The target was the phosphate-binding protein PstS 2 from Streptococcus agalactiae serotype V: CSNDSSSSSKGTINIVSREEGSGTRGAFIELFGIESKNKKGEKVDHTSDAATVTNSTSVMLTTVSKDPSAIGYSSLGSLNSSVKVLKIDGKNATVKDIKSGSYKISRPFNIVTKEGKEKEATKDFIDYILSKDGQAVVEKNGYIPLDNAKAYQAKVSSGKVVIAGSSSVTPVMEKIKEAYHKVNAKVDVEIQQSDSSTGITSAIDGSADIGMASRELDKTESSKGVKATVIATDGIAVVVNKKNKVNDLSTKQVKDIFTGKTTSWSDLSK

The starting binder was a 114-residue nanobody: QVQLVETGGGLVQPGGSLRLSCTASGFVSSLSSWTWYRQAPGKQRELVAVILGYGGYTNYTDSVRGRFTISRDNTKNMVYLQMNSLKPEDTAVYYCNVFLSESWGQGTQVTVSS

This is the structural model for those sequences.
């Protein structure tokens, strides 16, 4: 058998998606119209039942990197060189092109806390995240920062902050934690990676001081005494294996692939 | 299918102001970004302003920065462009766009002339 000229562009598409608690999945299906509302106003996820489900951003990237037939999606800021990033409608998935408005697939990164019940150390860390210095970390690490950030002024010199949630937010939160430690070393920050829904639930039930979500909170979540605060904007890239010959898909093609209407790579080249 | 309707254009003197509106028919995600473009006679359509999804990062082409403000109302499926300190070089047909839109609206003519 020859594998030297083989192309993943000929075979069955292996759709790789995320777990249901993933904020990246939630934003992806919303932005590409894979999610719809039924007559009761309830959100319905039309992701194909044939999709392989992964449970983190890193597992998504690893899965795509090892399967020439795979297509997936990922936080733009979390990408590495192991996968190929597709153009969407001829537009590059880069921070520059998101900022210019040419690449339109982006979502907020949120932190979630119990409103009015935040510990003093939690408030101090949040002040750092939102500060000029914290937002410089956001920008330096490939995300879009907030405007008009204020200077950080430390108000607390001890305590512990437990953070839980999104695997898409975790990388930048680790960098923010690292930078914060240099200016407030006596506050202990612990980050527990899971997914957006779990992070939100942890903030609601108090097992974490800060939940991380890579999507909006829905109304049932936001009605439970928590506050969401945007800390950055991130893109969502559509990724394929580096051996895949496809470089560009339309938004309709992405929708048709992930809903199972297009099942073969060869159907796209026609 | 999303259809877009731009309104609010008109004839205005240099230094004047206009507020453009764009309404989308059909479902538009609160996460979708909205973009204003413009096209002057004989020129390619150029980006003017963008507002990203929830949380609302905005950006502008350099020639309008500080004079134009983009905003959105997700409950009404609308985007706006407040244009202040208008100059003759702002004369163009202005178009909006939203993610998943496959077509353009008719646009709205802005003419800045004394």
């Amino acid at each position: 058998c020859s594998n030297d000229s083989s192309s993943s562009s000929k075979g069955t598409i292996n759709i790789v998606s995320r777990e249901e608690g993933s904020g990246t999945r939630g934003a992806f299906i919303e932005l590409f119209g894979i999610e719809s509302k039924n007559k009761k106003g309830e959100k319905v996820d039309h992701t194909s039942d044939a999709a392989t489900v992964t449970n983190s951003t890193s597992v998504m990237l690893t899965t795509v990197s090892k399967d020439p037939s795979a297509i997936g999606y990922s936080s733009l800021g979390s990408l590495n060189s192991s996968v190929k990033v597709l153009k969407i409608d001829g537009k590059n998935a880069t921070v520059k092109d998101i900022k210019s408005g040419s690449y339109k697939i982006s979502r907020p990164f949120n932190i979630v806390t119990k409103e009015g019940k935040e510990k003093e150390a939690t408030k101090d860390f949040i002040d750092y995240i939102l500060s000029k210095d914290g937002q410089a970390v956001v920008e330096k690490n490939g995300y879009i920062p907030l405007d008009n950030a204020k200077a950080y002024q430390a108000k607390v010199s001890s305590g512990k902050v437990v953070i839980a949630g999104s695997s898409s937010v975790t990388p930048v939160m680790e960098k923010i934690k690292e930078a914060y430690h240099k200016v407030n070393a006596k506050v202990d920050v612990e980050i527990q990676q899971s997914d957006s829904s779990t992070g939100i639930t942890s903030a609601i039930d108090g097992s974490a001081d800060i939940g991380m979500a890579s999507r909006e909170l829905d109304k049932t979540e936001s009605s439970k005494g928590v506050k969401a605060t945007v800390i950055a904007t991130d893109g969502i890239a559509v990724v394929v294996n580096k051996k895949n010959k496809v470089n560009d898909l339309s938004t309709k093609q992405v929708k048709d692939i992930f809903t199972g209407k297009t099942t073969s790579w060869s159907d796209l080249s026609k | 299918q999303v259809q877009l309707v731009e309104t609010g254009g008109g004839l205005v003197q240099p230094g004047g102001s206009l507020r453009l509106s764009c309404t989308a028919s059909g479902f538009v995600s609160s996460l979708s970004s909205w973009t204003w473009y413009r096209q002057a006679p004989g020129k390619q359509r150029e980006l003017v302003a963008v507002i990203l999804g929830y949380g609302g990062y905005t950006n502008y082409t350099d020639s309008v920065r500080g004079r134009f403000t983009i905003s959105r109302d997700n409950t009404k499926n609308m985007v706006y462009l407040q244009m202040n300190s208008l100059k003759p070089e702002d004369t163009a047909v202005y178009y909006c766009n939203v993610f998943l839109s496959e077509s353009w609206g008719q646009g709205t003519q802005v003419t800045v002339s004394s």

The nanobody sat across neighbouring patches of the target. CDR1 met a helix carrying Ala27, Glu30 and Leu31, while CDR3 reached that same leucine and the loop residues Lys104 and Ile105. CDR2 stretched from target Lys99 and Gly101 to a strand surface around Pro108 and Val230. Numbering is sequential along each chain rather than by an antibody scheme, and both chains happen to have a Leu31.

All structures and binding outcomes here are computer predictions, with nothing measured. Each mutant was made from the best design up to that point, which I call the template.

## Mutant 1: Val28 to Ile, Tyr54 to Trp, Leu100 to Pro

In the starting binder, Val28 had no stable partner, Tyr54 lay against target Pro108, Glu216 and Val230, and Leu100 touched target Phe32. According to the model, the three substitutions together likely enhanced binding, and this mutant became the template.

Trp54 covered target Ser106, Arg107, Pro108 and Thr233. Ile28 still had no partner, and Pro100 only grazed target Leu31. Elsewhere, binder Tyr37 gained a hydrogen bond to target Lys104, while Leu52 left target Ile98. The broader indole ring plausibly suited the strand surface, but its contribution was not isolated.

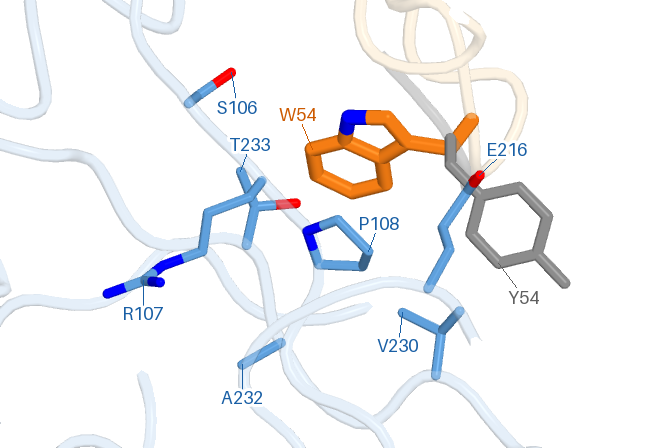
Tyr54 to Trp, with the old side chain in gray, the new one in orange and target residues, including Ser106, Arg107, Pro108 and Thr233, in blue. Each close-up shows one of several predicted models, with close polar atoms joined by dashes; the text counts only contacts that most of the models share.

## Mutant 2: Leu31 to Asn

Binder Leu31, in CDR1, nestled among target Ala27, Glu30, Leu31 and Glu216. It was changed to Asn, and what followed was a large predicted impairment of binding.

The model could not place this mutant reliably, so there were no new contacts to read. Asn is close to Leu in size but polar, which suggests that this spot needed a hydrophobic side chain.

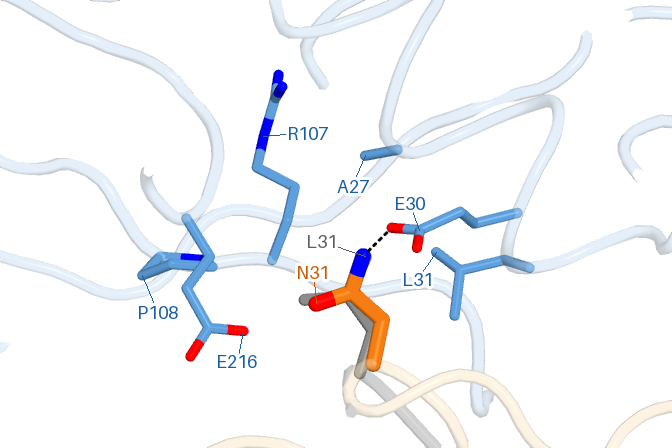
Binder Leu31 to Asn, shown with target Ala27, Glu30, Leu31 and Glu216.

## Mutant 3: Val50 to Asn, Trp54 to Tyr, Pro100 to Arg

Val50 rested on target Gly101, Trp54 covered target Ser106 through Pro108 and Thr233, and Pro100 brushed target Leu31. These substitutions were predicted to weaken binding, so the template stayed.

Asn50 kept the Gly101 contact and Arg100 reached target Phe32, but Tyr54 touched only Glu216. The bond from binder Tyr37 to target Lys104 also disappeared. Reduced coverage of the strand is a reasonable explanation, although either of the other substitutions could have contributed.

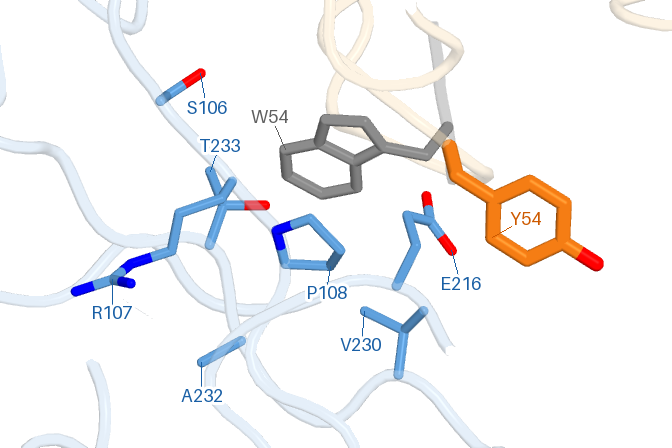
Trp54 to Tyr, shown with target Ser106, Arg107, Pro108, Glu216 and Thr233.

## Mutant 4: Ser33 to Thr

Ser33 in CDR1 made only glancing contact with target Lys104. Swapping in Thr left the nanobody a stronger predicted binder, and the substitution was carried forward.

Thr33 lightly touched both Lys104 and Ser106 of the target. Thr keeps the hydroxyl and adds a methyl group, which may have filled a small gap or steadied the local backbone.

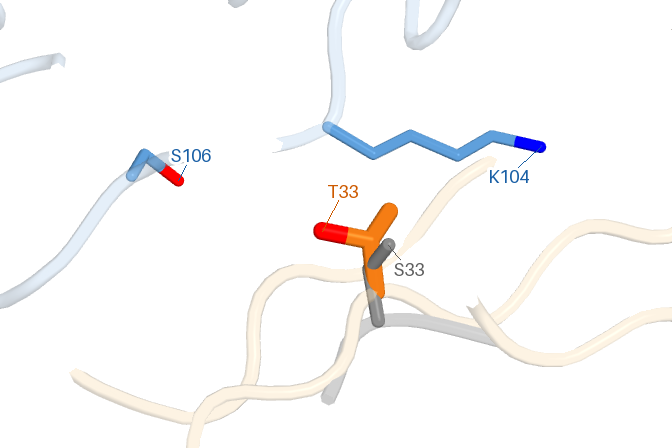
Ser33 to Thr, shown with target Lys104 and Ser106.

## Mutant 5: Leu31 to Trp, Thr33 to Trp, Tyr57 to Leu

Binder Leu31 now bridged the target helix and Arg107, Pro108 and Glu216. Thr33 sat by target Lys104 and Ser106, and Tyr57 hydrogen-bonded to the backbone of target Lys99. With these substitutions, computed binding came out far weaker than for the template.

Trp31 left the helix and extended toward target Val230 and Thr233, while Trp33 lay on Gly101 and Lys104. Leu57 touched target Ile144 but had no hydroxyl to offer Lys99. The bulky rings probably shifted the fit, and the new contacts seem not to have repaid the lost ones.

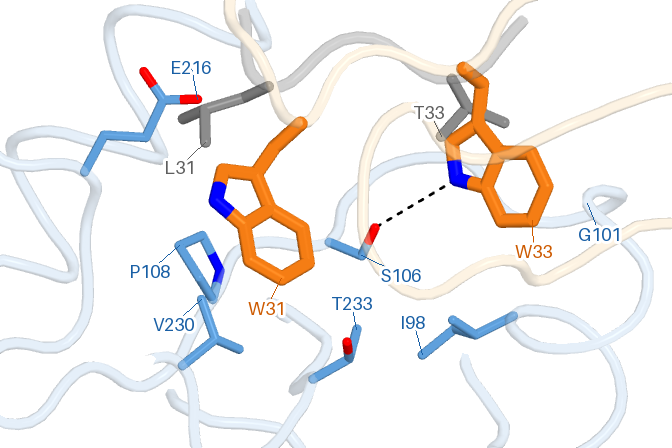
Leu31 to Trp and Thr33 to Trp, shown with target Gly101, Pro108, Glu216, Val230 and Thr233.

## Mutant 6: Val50 to Thr

Val50 in CDR2 sat against target Gly101. The prediction for Thr here was that binding went sharply down.

Thr50 kept that contact, and binder Phe99 even added one with target Thr251, so the contacts alone did not explain the drop. Thr has nearly the shape of Val, with a hydroxyl replacing a methyl. One possible cost was burying that hydroxyl without a hydrogen-bond partner.

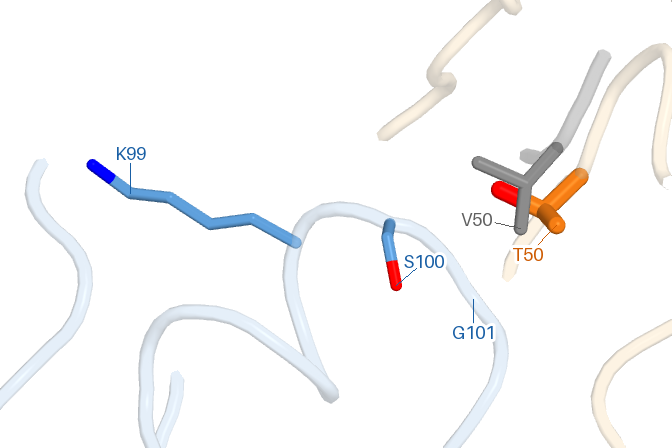
Val50 to Thr, shown with target Lys99, Ser100 and Gly101.

## Mutant 7: Gly55 to Ser

Gly55 in CDR2 lay just within reach of target Leu146 and Val230. Going by the model, Ser at this position likely diminished binding a great deal.

Ser55 found no lasting partner. Its neighbour Trp54 lost target Val230 and a hydrogen bond to Thr233, both present in the template, and binder Leu31 lost target Pro108. Glycine permits backbone angles that other residues disfavor, so it may have let the loop position the tryptophan.

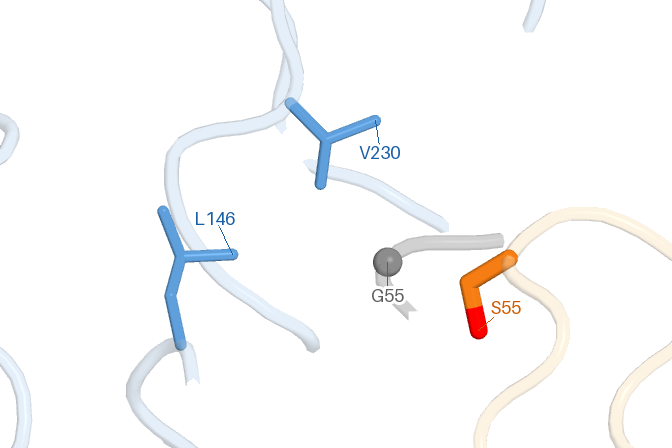
Gly55 to Ser, shown with target Leu146 and Val230.

## Mutant 8: Leu31 to Met, Trp54 to Tyr, Glu102 to Gly

Binder Leu31 joined the target's helix and strand patches, Trp54 spanned the strand surface, and Glu102 in CDR3 had no regular contact. All three were replaced, and the modelled result was impaired binding.

Met31 preserved most of the leucine's contacts, apart from target Glu216. Tyr54 hydrogen-bonded to that glutamate and kept Pro108, but gave up Ser106, Arg107, Val230 and Thr233. Binder Tyr37 and Tyr57 lost their hydrogen bonds too. As in mutant 3, the smaller ring was a plausible but unproven cause.

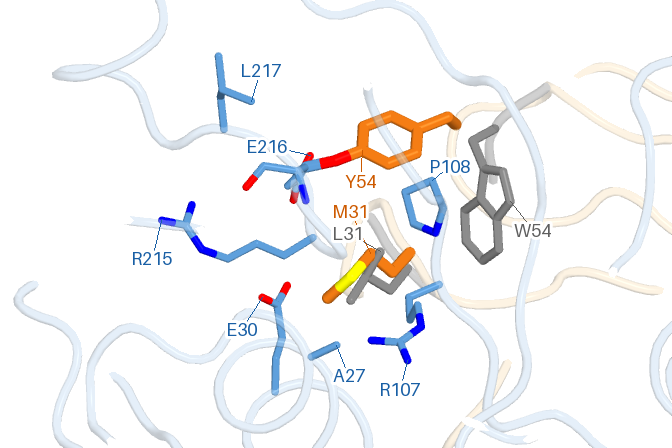
Leu31 to Met and Trp54 to Tyr, shown with target Ala27, Glu30, Arg107, Pro108 and Glu216.

## Mutant 9: Ser30 to Glu

Ser30 in CDR1 skimmed target Glu30 and Glu216. Putting Glu at this binder position weakened predicted binding.

The new side chain only brushed target Glu30, and the hydrogen bonds from Trp54 to target Thr233 and from Tyr57 to target Lys99 were lost. A negative charge beside acidic target residues probably caused repulsion, though the extra size may also have mattered.

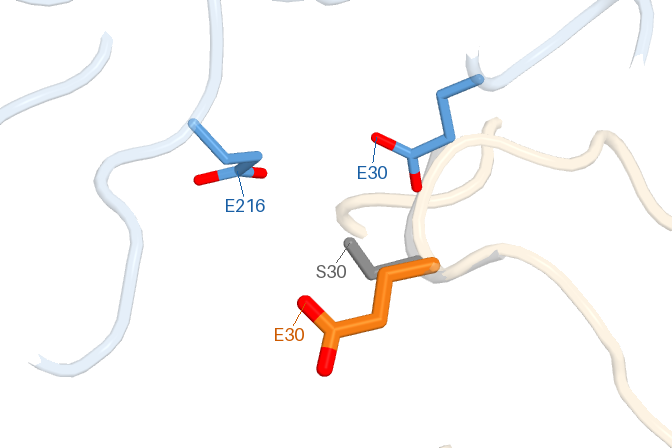
Binder Ser30 to Glu, shown with target Glu30 and Glu216.

## Mutant 10: Ser30 to Tyr, Trp54 to Phe, Phe99 to Ala

Ser30 bordered those same glutamates, Trp54 covered the strands and bonded to target Thr233, and Phe99 in CDR3 pressed against target Leu31, Lys104 and Ile105. Swapping in the three new residues was expected to leave a far weaker binder.

No dependable bound arrangement emerged. Ala removes the ring at 99 and Phe lacks the indole NH at 54, so two separate patches may have suffered together. The blame could not be divided among the substitutions.

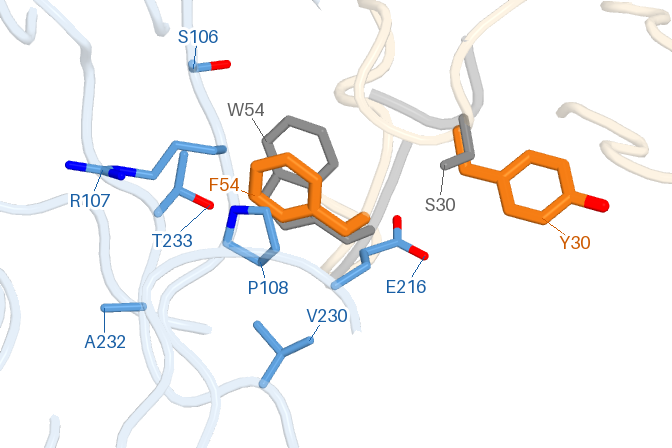
Trp54 to Phe and Ser30 to Tyr, shown with target Ser106, Arg107, Pro108, Glu216 and Thr233.

## Mutant 11: Thr33 to Asn, Trp54 to Tyr, Phe99 to His

Thr33 lightly met target Lys104 and Ser106, Trp54 lay along the strands, and Phe99 linked target Leu31 with Lys104 and Ile105. With this set, modelled binding fell far below that of the template.

Asn33 grazed target Tyr103, Lys104 and Ser106, and Tyr54 hardly reached Pro108 and Glu216. His99 kept target Lys104 and hydrogen-bonded to the backbone of target Leu31, but no longer packed against that leucine or Ile105. The combined loss of nonpolar contact likely outweighed the new bond.

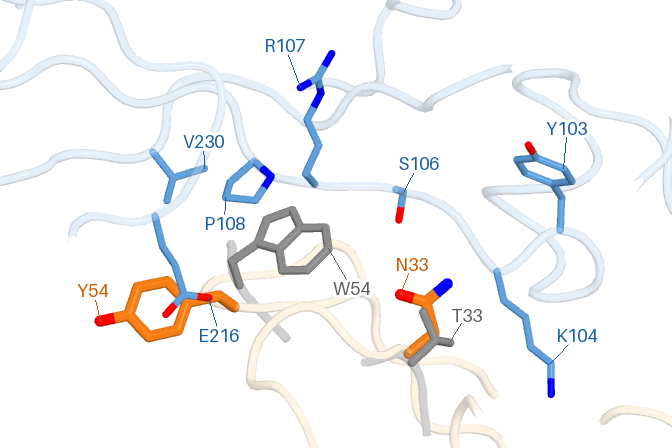
Trp54 to Tyr and Thr33 to Asn, shown with target Tyr103, Lys104, Ser106, Pro108 and Glu216.

## Mutant 12: Ser30 to Tyr

Ser30, at the edge of target Glu30 and Glu216, was this time changed to Tyr alone. The model's call was that binding went down.

Tyr30 settled against target Glu216, but neighbouring binder Leu31 lost target Pro108. Since both Glu and Tyr fared worse than Ser, the position seemed to prefer a small residue that left nearby contacts undisturbed.

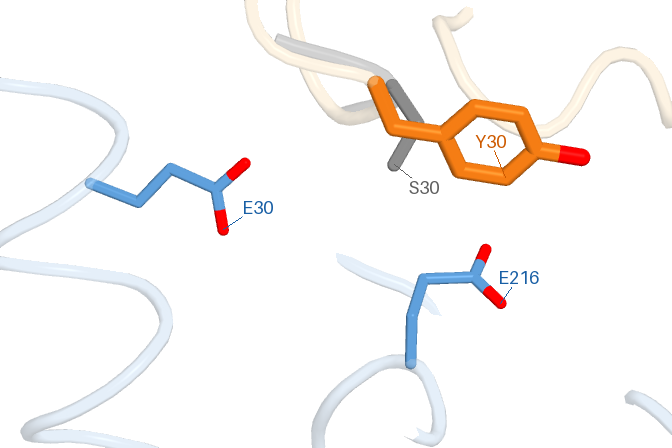
Binder Ser30 to Tyr, shown with target Glu30 and Glu216.

## Mutant 13: Tyr57 to Arg

Tyr57 in CDR2 leaned on target Lys99 and hydrogen-bonded to its backbone. The model indicated that Arg here likely diminished binding.

Arg57 still touched Lys99 but lacked the hydrogen bond. Binder Asn59 gained a bond to the backbone of target Ser100, while Trp54 lost its bond to Thr233. Neither Arg nor the earlier Leu reproduced the tyrosine's pairing of ring and hydroxyl, and a positive charge beside a lysine may have added a penalty.

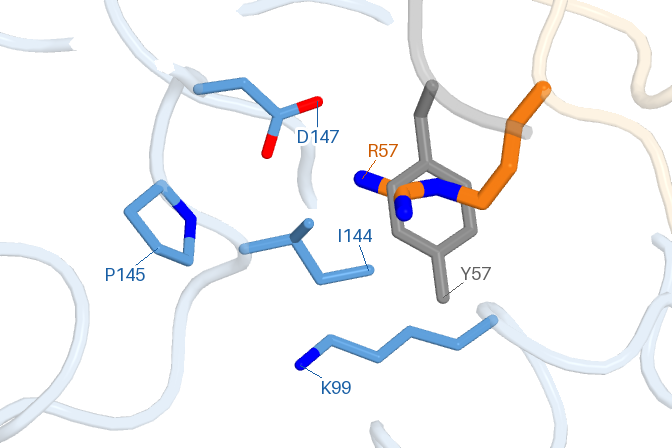
Tyr57 to Arg, shown with target Lys99, Ile144, Pro145 and Asp147.

## Mutant 14: Thr35 to Trp, Asn59 to Asp, Pro100 to Val

Thr35 and Pro100 made faint contact with target Lys104 and Leu31, respectively, and Asn59 hydrogen-bonded to the backbone of target Lys99. Changing all three brought a severe predicted impairment.

The placement of this mutant was too uncertain to interpret. On chemical grounds, Asp cannot replace Asn as a donor to a backbone carbonyl, and Trp35 may have been too bulky, but neither idea was tested separately.

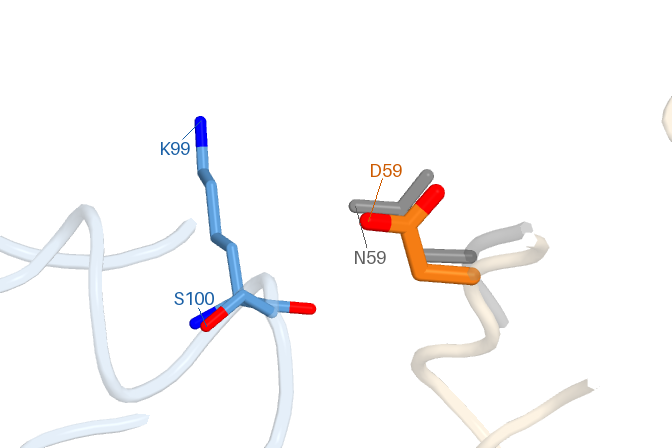
Asn59 to Asp, shown with target Lys99 and Ser100.

## Mutant 15: Ser29 to Ala, Leu31 to Val, Val50 to Ile

Ser29 hydrogen-bonded to target Glu30, binder Leu31 reached from the helix to target Pro108 and Glu216, and Val50 covered target Gly101. These substitutions greatly weakened computed binding.

Ala29 stayed against Glu30 without the bond, Val31 retained only target Leu31, and Ile50 still met Gly101. Although hydrophobic, Val was probably too short to span the site, and losing the serine hydroxyl may have compounded the damage.

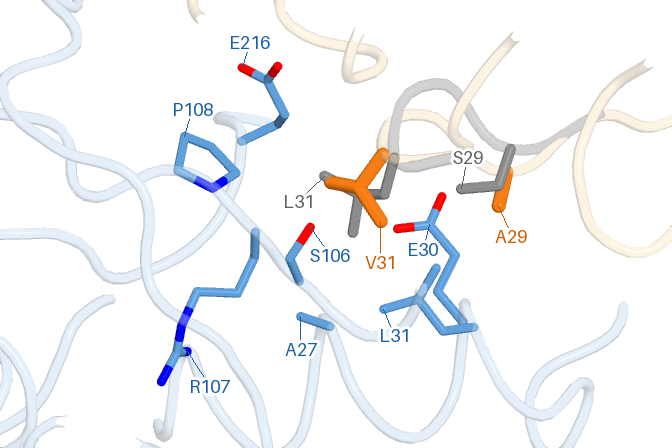
Binder Leu31 to Val and Ser29 to Ala, shown with target Ala27, Glu30, Leu31, Arg107 and Pro108.

## Mutant 16: Leu31 to Phe

Binder Leu31 was surrounded by target Ala27, Glu30, Leu31, Arg107, Pro108 and Glu216. Swapping in Phe gave a much weaker predicted binder.

Phe31 kept all of these except Arg107. However, Trp54 lost target Ser106 and its bond to Thr233, and Tyr57 lost its bond to target Lys99. The rigid ring apparently fitted at the expense of CDR2. Together with the other variants at 31, this suggested that shape mattered as well as hydrophobicity.

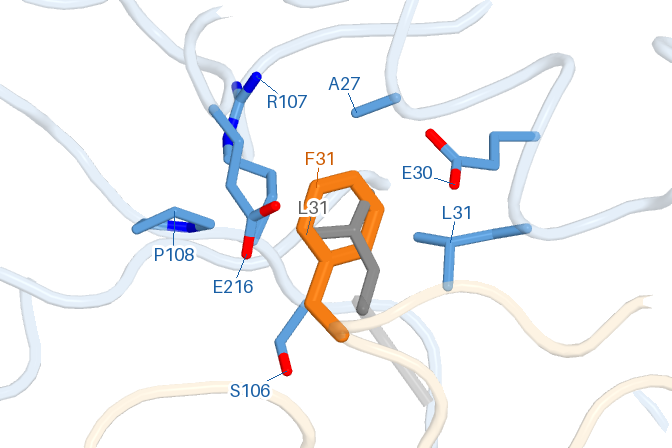
Binder Leu31 to Phe, shown with target Ala27, Glu30, Leu31, Arg107, Pro108 and Glu216.

## Mutant 17: Glu102 to Asp

Glu102 in CDR3 had no persistent contact with the target. With Asp, predicted binding came out stronger than for the template, and the substitution was kept.

Asp102 had no persistent contact either. It carries the same charge on a shorter side chain, and the contacts did not explain the gain.

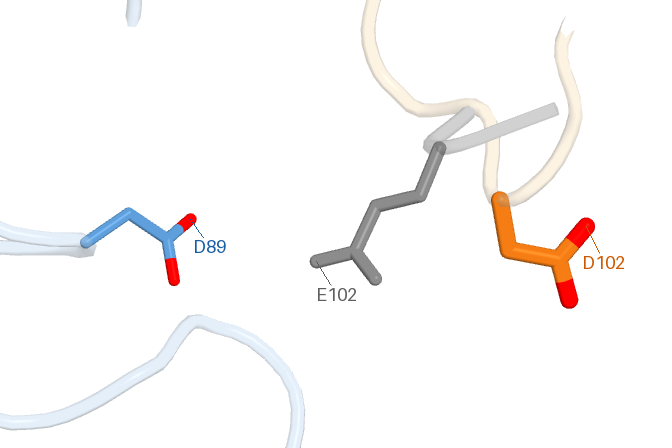
Glu102 to Asp, shown with target Asp89.

## The resulting design and what the target favored

Mutant 17 was the best design overall: QVQLVETGGGLVQPGGSLRLSCTASGFISSLSTWTWYRQAPGKQRELVAVILGWGGYTNYTDSVRGRFTISRDNTKNMVYLQMNSLKPEDTAVYYCNVFPSDSWGQGTQVTVSS

It carried Val28 to Ile, Ser33 to Thr, Tyr54 to Trp, Leu100 to Pro and Glu102 to Asp. Its predicted binding was far better than that of the starting nanobody, and its interface was modelled with confidence.

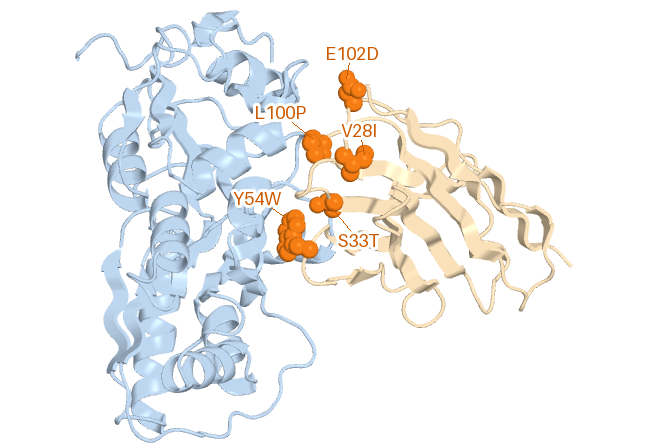
The whole final complex, with the target in pale blue, the binder in pale orange and side chains that differ from the start as orange spheres.

The predictions favored well-fitted hydrophobic side chains at the heart of the interface. Binder Leu31 sat between the target helix and Arg107 and Pro108, Val50 covered target Gly101, Trp54 spread across the strands, and Phe99 met target Leu31, Lys104 and Ile105. Single substitutions supported the first two, whereas the case for Trp54 and Phe99 rested on combined mutants.

Around these, the favored design placed hydrogen bonds from Ser29 to target Glu30, from Tyr37 to Lys104, from Trp54 to Thr233, and from Tyr57 and Asn59 to the Lys99 backbone. It kept small residues at binder positions 30, 33 and 55, namely Ser, Thr and Gly. The predictions argued against polar replacements at 31 or 50, a shorter or aromatic side chain at 31, bulk or negative charge at 30, Ser in place of Gly55, and giving up the tyrosine at 57.